The target was a bacterial transferase. Its binding site lay mainly near the N-terminus, where short helices and loops presented hydrophobic side chains bordered by arginines and lysines.

Target sequence: MAMQLSDLPFMGRFFTWIAGLPVGSFRSRRVLARIKTYISPKAQIGCPNLHLGPNCFIDDFVTIWGTDGSVILGKRVHLYRGTIIEAAQGGKVIIGENTHVQPGCNLNGYVSEVRIGRKVMVSAGCAFTPYQHNLDDLSQPMSDQPLISKGDIVVEDDVWLGMGVKVMDGVRIGRAAVVGANAVVTKDIPPYSIAVGVPARVIGKRGATQ

The starting design was a 66-residue minibinder with three helices and a C-terminal tail.

Starting sequence: MIKEIVKEILADDDDVTEDDIAFLTELANFIIKADNISDDATPDEAKDLLIKFFEKNSGSKFVDVD

Co-folded model of the target and the binder:
Amino acid sequence: MAMQLSDLPFMGRFFTWIAGLPVGSFRSRRVLARIKTYISPKAQIGCPNLHLGPNCFIDDFVTIWGTDGSVILGKRVHLYRGTIIEAAQGGKVIIGENTHVQPGCNLNGYVSEVRIGRKVMVSAGCAFTPYQHNLDDLSQPMSDQPLISKGDIVVEDDVWLGMGVKVMDGVRIGRAAVVGANAVVTKDIPPYSIAVGVPARVIGKRGATQ
Amino acid sequence: MIKEIVKEILADDDDVTEDDIAFLTELANFIIKADNISDDATPDEAKDLLIKFFEKNSGSKFVDVD
Repeated sequence: MAMQLSDLPFMGRFFTWIAGLPVGSFRSRRVLARIKTYISPKAQIGCPNLHLGPNCFIDDFVTIWGTDGSVILGKRVHLYRGTIIEAAQGGKVIIGENTHVQPGCNLNGYVSEVRIGRKVMVSAGCAFTPYQHNLDDLSQPMSDQPLISKGDIVVEDDVWLGMGVKVMDGVRIGRAAVVGANAVVTKDIPPYSIAVGVPARVIGKRGATQ
Repeated sequence: MIKEIVKEILADDDDVTEDDIAFLTELANFIIKADNISDDATPDEAKDLLIKFFEKNSGSKFVDVD
């Protein structure tokens, strides 16, 4: 009964069991992030125009890089292991509150915006490219030409993107839509739609098979 | 009493689970009992206790944001 907290050994590796609780584990860090923003010391943050909302969780090996672009994270945004966010050439990445970005995603805010709404589930390995190289000008190598864009990428609230989904410039994915794993989205997806494939095609609507 | 303070800390978090509340409540009760400190903490004081203990015992670092 007389054991002081100062008597407990510190273990800085993975976690320590204290009072039956896994203090320092992945789960416990996520729980503590609900009361104060957590940024892993293994994350790489090099973005001058980064704005974080309260209670975010930024995991190991997340990279947030930027030059003249902006990254804006709403409250309770979670970025999981290895996700890369870049913002350059005036581009932006904006992520709404309670959105979770699973491991290994790539959000490239170059030229245009990647805007992701609230309560979006971005499954592992998704990528967002709001720009392209010029394909019509044959006078110079593509790498020597400036990037162009058909417009911003907009993912509205309550969307679920399956693992490995790729979203191209100018695409809007409507509220509460579902996009199947490994789909390549080159055109807008209406709200509440279920879309799959390469290129993605709408195959149904949510609630139709209840 | 501590459970209600934890609920107040998390009042605007509509995704919080009962397991999350239980984790924080159990941890806060442990800290209070082990360090023989008062259990009439305000929500801000309880947050500080939880964060400081967790940082000390896990090596994690938490940050202030606007």

All structures and outcomes described here were computed from models of the interface, and none was measured.

The first step changed binder Asp15 to Glu, Asp35 to Tyr and Ser58 to Ala, and it ranked worse than the starting design. In the loop after helix 1, Asp15 had formed a salt bridge with target Lys119 and a backbone hydrogen bond to Arg34. The longer glutamate instead lay against target Asn98 and hydrogen-bonded to His100. Tyr35, in helix 2, found new contacts with target Leu8, Pro9 and Met11, while Ala58, in helix 3, loosened the contact with target Val23. No single substitution could be blamed, and the start remained the running best.

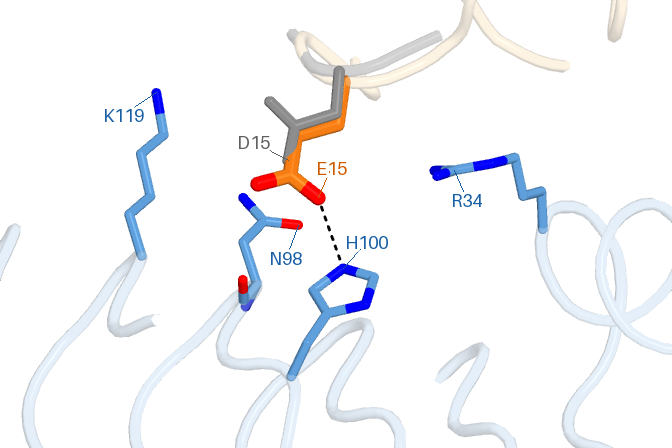
Binder Asp15 to Glu near target Arg34, Asn98, His100 and Lys119, with the old side chain gray, the new one orange and target residues blue. Only one of the repeated predictions is pictured each time, with dashes for its possible hydrogen bonds; the text follows the consensus of the predictions, so the two can differ.

Changing Val65 to Thr in the binder's tail left the ranking about the same. Valine had rested on target Thr37, Leu52 and Pro54, and threonine kept all but the proline. Both side chains branch at the beta carbon, so similar shape probably made the added hydroxyl tolerable. Valine was retained.

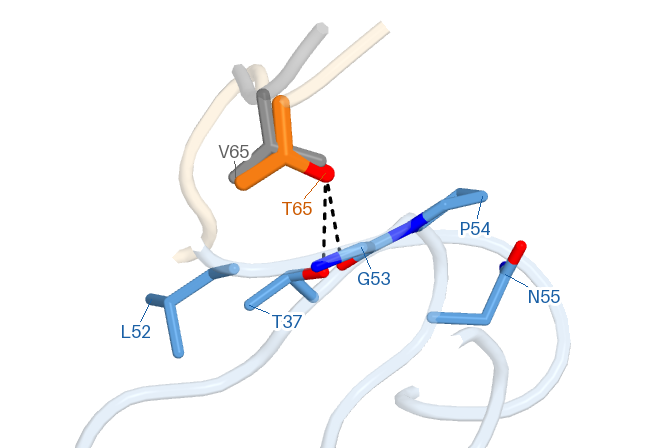
Binder Val65 to Thr beside target Thr37, Leu52, Gly53, Pro54 and Asn55.

With Phe54 to Tyr, in helix 3, the binder scored above the running best. The phenylalanine ring had sat among target Val23, Gly24, Ser28, Arg29 and Leu32. Tyrosine preserved that packing and added hydrogen bonds to Ser28 and to the backbone of Gly24 and Arg29. A hydroxyl at an interface generally needs partners to repay the water it gives up, and this pocket appeared to supply them. Tyr54 was carried forward.

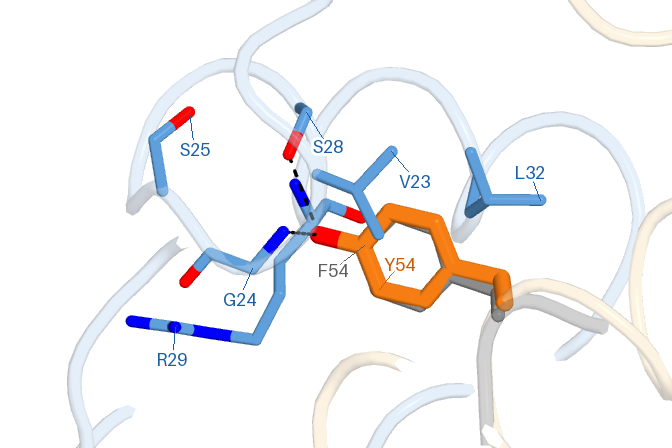
Binder Phe54 to Tyr among target Val23, Gly24, Ser25, Ser28, Arg29 and Leu32.

The next step, Ile51 to Ala in the same helix, ranked far worse. Isoleucine had pressed against target Ile35 and Lys36, but the variant could not be placed on the target with confidence, so its contacts were unknown. Cutting a branched hydrophobic side chain back to a methyl group plausibly removed support that the interface depended on.

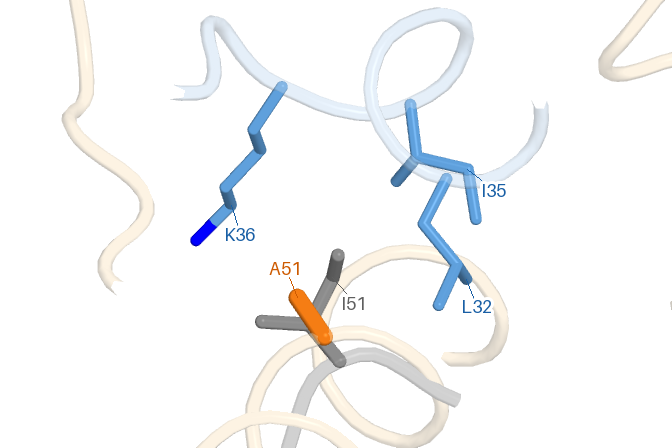
Binder Ile51 to Ala near target Leu32, Ile35 and Lys36.

Binder Val63 to Asp scored far below the running best. This tail residue had made a backbone-to-backbone hydrogen bond with target Thr37, its side chain lying on Thr37 and Ile39. The variant yielded no reliable binding arrangement. Aspartate would put a charge against a nonpolar surface and is poorly suited to extended backbone, and either effect might have unsettled the tail.

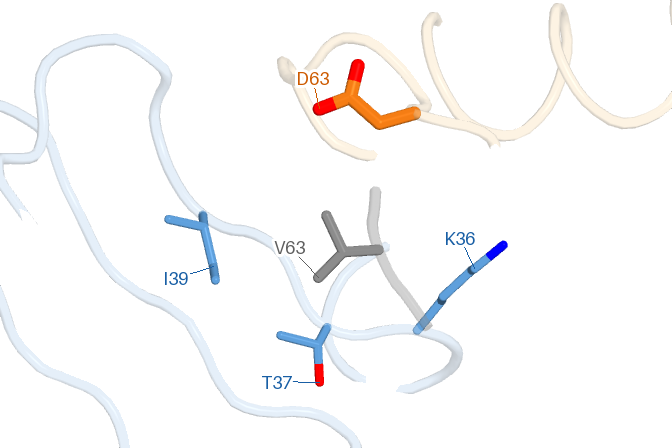
Binder Val63 to Asp near target Lys36, Thr37 and Ile39, with the variant laid onto the earlier design's pose.

Replacing Leu27 with Phe, in the binder's helix 2, gave a far worse ranking. Leucine had contacted target Leu21, whereas the ring settled against Val23. Binder Ile51 gained a contact with target Leu32, but binder Phe23 and Phe62 lost theirs with target Pro22 and Thr37, respectively. Hydrophobic character alone was evidently insufficient, perhaps because the larger, stiffer ring disturbed its neighbors.

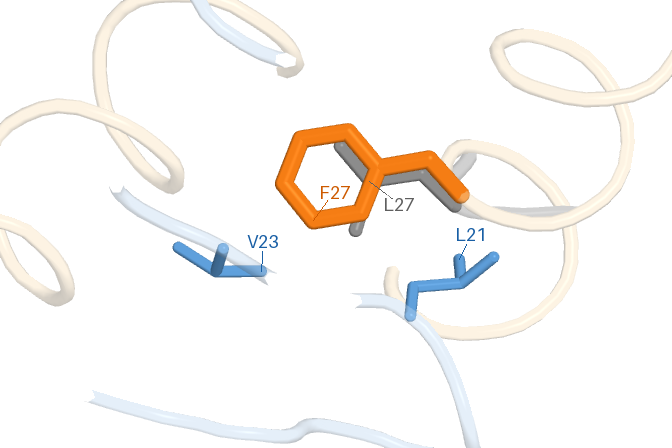
Binder Leu27 to Phe beside target Leu21 and Val23.

A step combining binder Asp15 to Glu, Val16 to Ala and Glu26 to Ala ranked better. Glu15 again exchanged its links to target Arg34 and Lys119 for Asn98 and His100. Ala16 only grazed target Arg34, on which valine had rested. In helix 2, Glu26 had lain against target Leu21, and its replacement merely brushed Ala19. Removing a charge from beside a hydrophobic patch may have helped, but the effects could not be separated, and Glu15 had now appeared in both a losing and a winning combination. All three substitutions entered the running best.

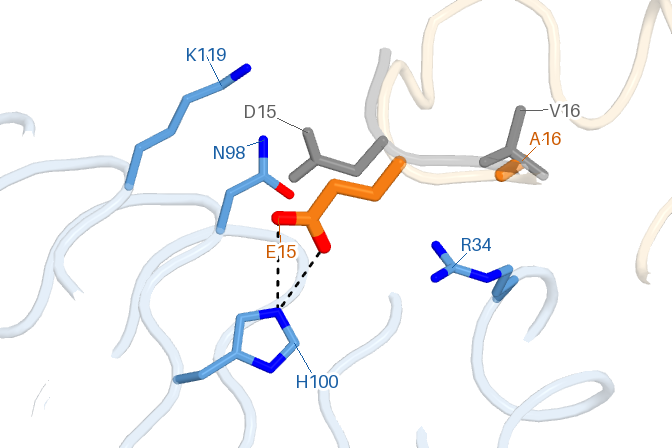
Binder Asp15 to Glu and Val16 to Ala near target Arg34, Asn98, His100 and Lys119.

Lys47 to Arg, in the binder's helix 3, made no clear difference to the ranking. Both long side chains lay against target Ile35, and arginine also hydrogen-bonded to its backbone. Such a bond may gain little when it merely replaces one to water. Lysine stayed.

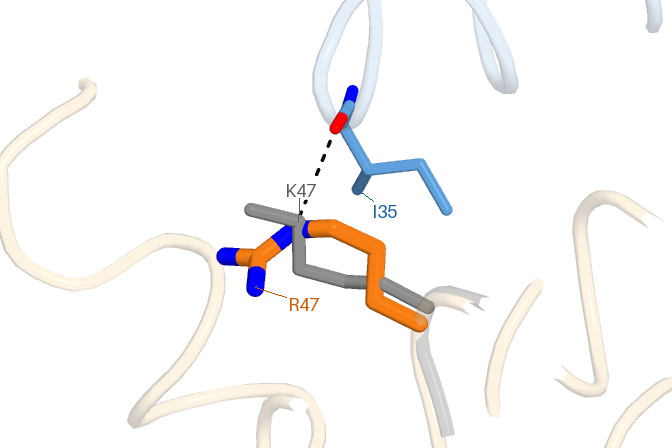
Binder Lys47 to Arg beside target Ile35.

When binder Asp20 was changed to Gly, the design scored far below the running best. From helix 2, the aspartate had formed salt bridges with target Arg27 and Arg34 and packed against Val31 and Arg34. Glycine kept only a faint touch on Val31. Binder Glu15 picked up a salt bridge to target Arg34, but this did not rescue the design. The likely costs were the loss of a well-placed negative charge and glycine's tendency to destabilize helices.

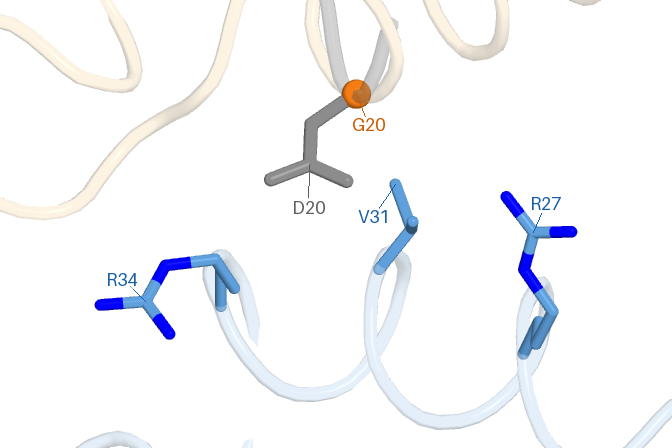
Binder Asp20 to Gly near target Arg27, Val31 and Arg34.

Together, binder Asp13 to Glu, Lys47 to Val and Asp66 to Lys ranked far worse. Glu13 retained the loop's salt bridges to target Arg34 and Arg76 and added a hydrogen bond to Asn55, although neighboring binder Asp12 lost its bridge to Arg76. Val47 still met target Ile35. At the binder's C-terminus, Lys66 had no lasting contact where aspartate had skimmed target Leu52. These modest shifts did not readily explain so large a drop or single out a cause.

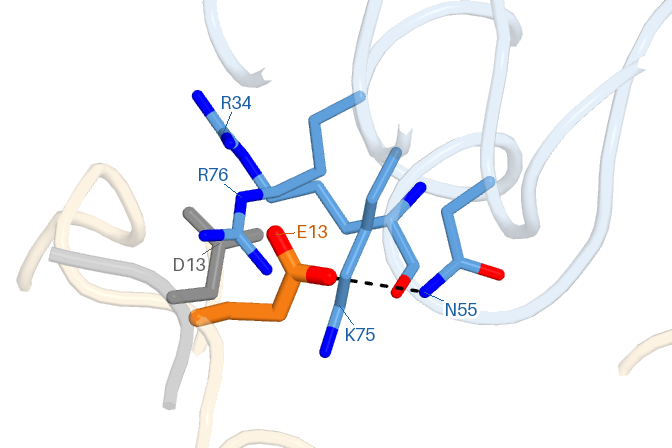
Binder Asp13 to Glu among target Arg34, Asn55, Lys75 and Arg76.

The following step made Asp14 to Tyr, Glu15 to Lys and Phe53 to Tyr in the binder, and it scored far below the running best. Tyr14 gave up the salt bridge to target Lys119, instead meeting His100 and Met121 and hydrogen-bonding to Gln102. Lys15 left target Asn98 and His100 and hardly reached Arg30 and Gln102. Neither ring at binder position 53 made a stable target contact. The whole binder shifted, and its Asp12 lost its bonds to target Lys75 and Arg76. Stripping negative charge from a loop facing basic residues was a plausible cause, though no substitution was tested alone.

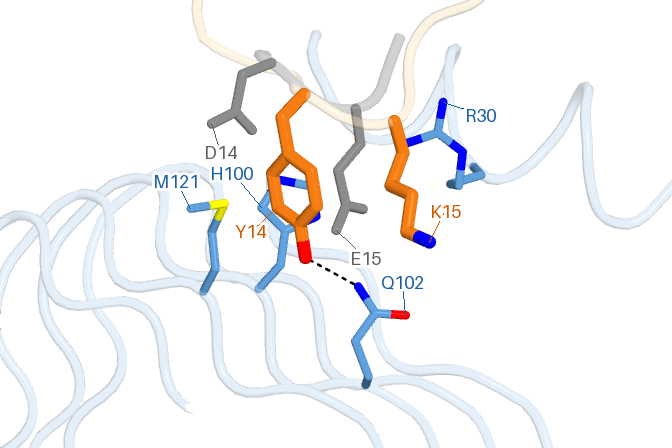
Binder Asp14 to Tyr and Glu15 to Lys near target Arg30, His100, Gln102 and Met121, with the old binder laid onto the new pose.

Asp19 to Glu, in the binder's helix 2, ranked better. Aspartate had no consistent partner, and glutamate came only into marginal contact with target Arg27, while binder Ser60 lost a hydrogen bond to target Arg29. The contacts did not account for the gain. Glutamate's greater preference for helices, or its longer reach toward a positive charge, might have contributed. This design became the running best.

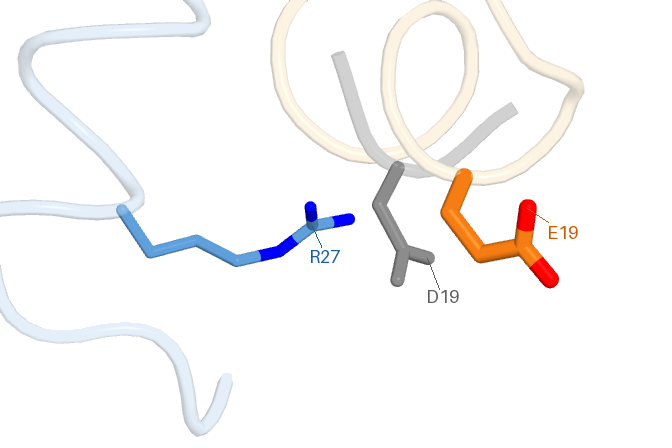
Binder Asp19 to Glu near target Arg27.

Binder Lys47 to Arg was then tried on this new background, where it ranked worse. As before, arginine kept the packing against target Ile35 and added a hydrogen bond to its backbone. Elsewhere, binder Ala26, Phe30 and Asp35 lost contact with target Phe15, Phe14 and Gln4, respectively. The extra bond had brought no benefit in either setting, and here it came with a looser fit along helix 2.

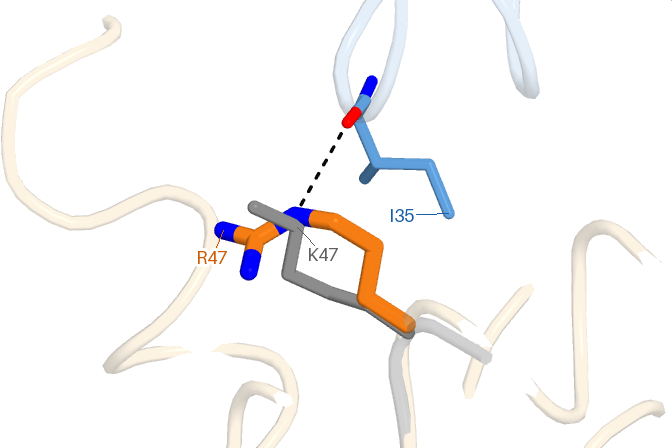
Binder Lys47 to Arg next to target Ile35, in the design carrying Glu19.

Reverting binder Tyr54 to Phe scored below the running best. The ring kept its packing partners, but the hydrogen bonds to target Gly24, Ser28 and Arg29 disappeared. Helix 2 also rearranged its contacts, losing some with target Met11 and Phe15 and gaining others with Ile18. Having isolated the hydroxyl in both directions, the steps at this position gave good reason to think it improved the predicted interface.

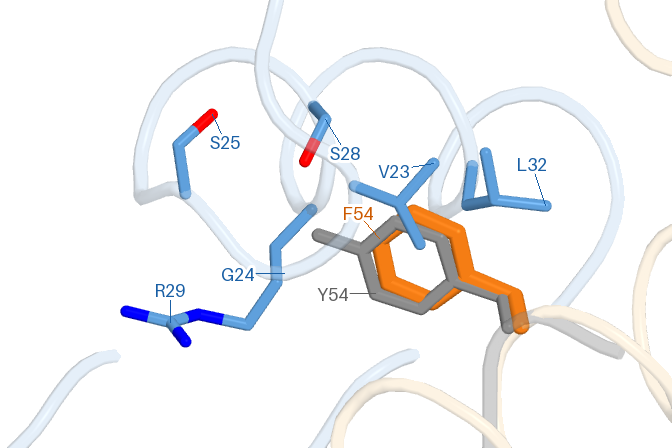
Binder Tyr54 to Phe among target Val23, Gly24, Ser25, Ser28, Arg29 and Leu32.

A far worse ranking followed from binder Glu15 to Asp, Ala16 to Val and Asp39 to Pro. Asp15 regained its bonds to target Arg34 and Lys119 and stayed against Asn98, but it lost His100, and binder Asp14 lost its own bridge to Lys119. Val16, like alanine, scarcely reached target Arg34. Binder position 39, in the loop between helices 2 and 3, held no target contact before or after, though proline could have strained that loop. The two reversions therefore could not be judged separately from the proline.

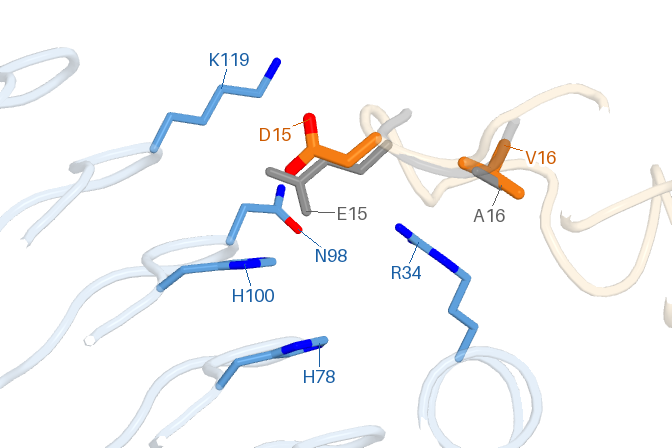
Binder Glu15 to Asp and Ala16 to Val near target Arg34, His78, Asn98, His100 and Lys119.

Combining binder Phe30 to Gln, Lys47 to Arg and Asp66 to Asn put the design below the running best. In helix 2, Phe30 had covered target Met11, Phe14, Phe15 and Ile18, and the polar glutamine reached only Ile18. Arg47 made its familiar backbone hydrogen bond to target Ile35, and binder position 66 remained without a partner. Lost aromatic packing was a reasonable suspect, but Arg47 alone had already ranked worse on this background.

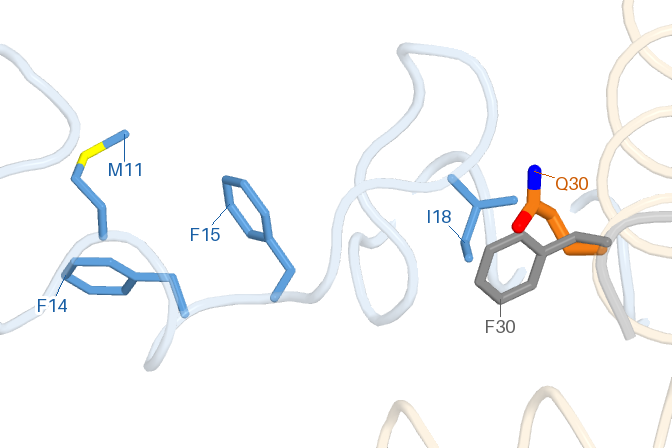
Binder Phe30 to Gln beside target Met11, Phe14, Phe15 and Ile18.

Ser60 to Leu, in the binder's tail, ranked worse. Serine had touched target Tyr38, and leucine extended that contact to Gly24 and Arg29. Meanwhile, binder Ala26 separated from target Phe15, and binder Asp35 from target Gln4 and Leu5. The added bulk, wedged against the pocket holding binder Tyr54, may have tilted the binder at the expense of more distant contacts.

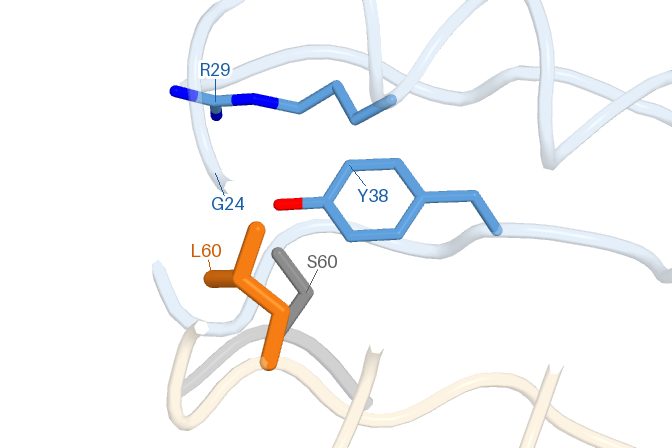
Binder Ser60 to Leu near target Gly24, Arg29 and Tyr38.

The best design overall was thus the one reached with Asp19 to Glu, which also carried Asp15 to Glu, Val16 to Ala, Glu26 to Ala and Phe54 to Tyr. It ranked far better than the start, and its interface was predicted with confidence.

Final sequence: MIKEIVKEILADDDEATEEDIAFLTALANFIIKADNISDDATPDEAKDLLIKFYEKNSGSKFVDVD

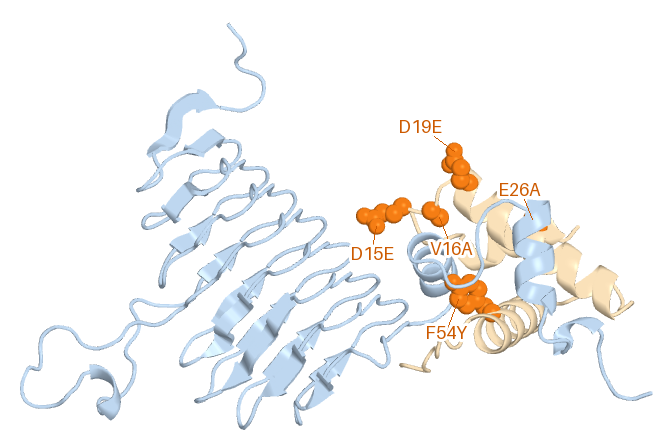
The whole final complex, with the target pale blue, the binder pale orange and side chains that differ from the start as orange spheres.

The predictions favored a binder with a closely fitted hydrophobic face. Tyr54 filled the pocket around target Ser28 and Leu32 while satisfying its polar groups, Ile51 supplied bulk against target Ile35, and Val63 held the tail along target Thr37 and Ile39. In helix 2, Leu27 and Phe30 lay on the patch around target Phe15, although the case for Phe30 was less direct.

Beside that face, the models favored acidic side chains: binder Asp20 against target Arg34, glutamate at binder position 19, and, on evidence from combined substitutions only, an acidic loop at binder positions 12 to 15 facing target Lys75, Arg76 and Lys119. Binder position 65 tolerated valine or threonine, and arginine at 47 offered no advantage over lysine. The predictions argued against removing the binder's side chain at 20, shrinking it at 51, placing a charge at 63, dropping the hydroxyl at 54, or adding bulk at 27 or 60.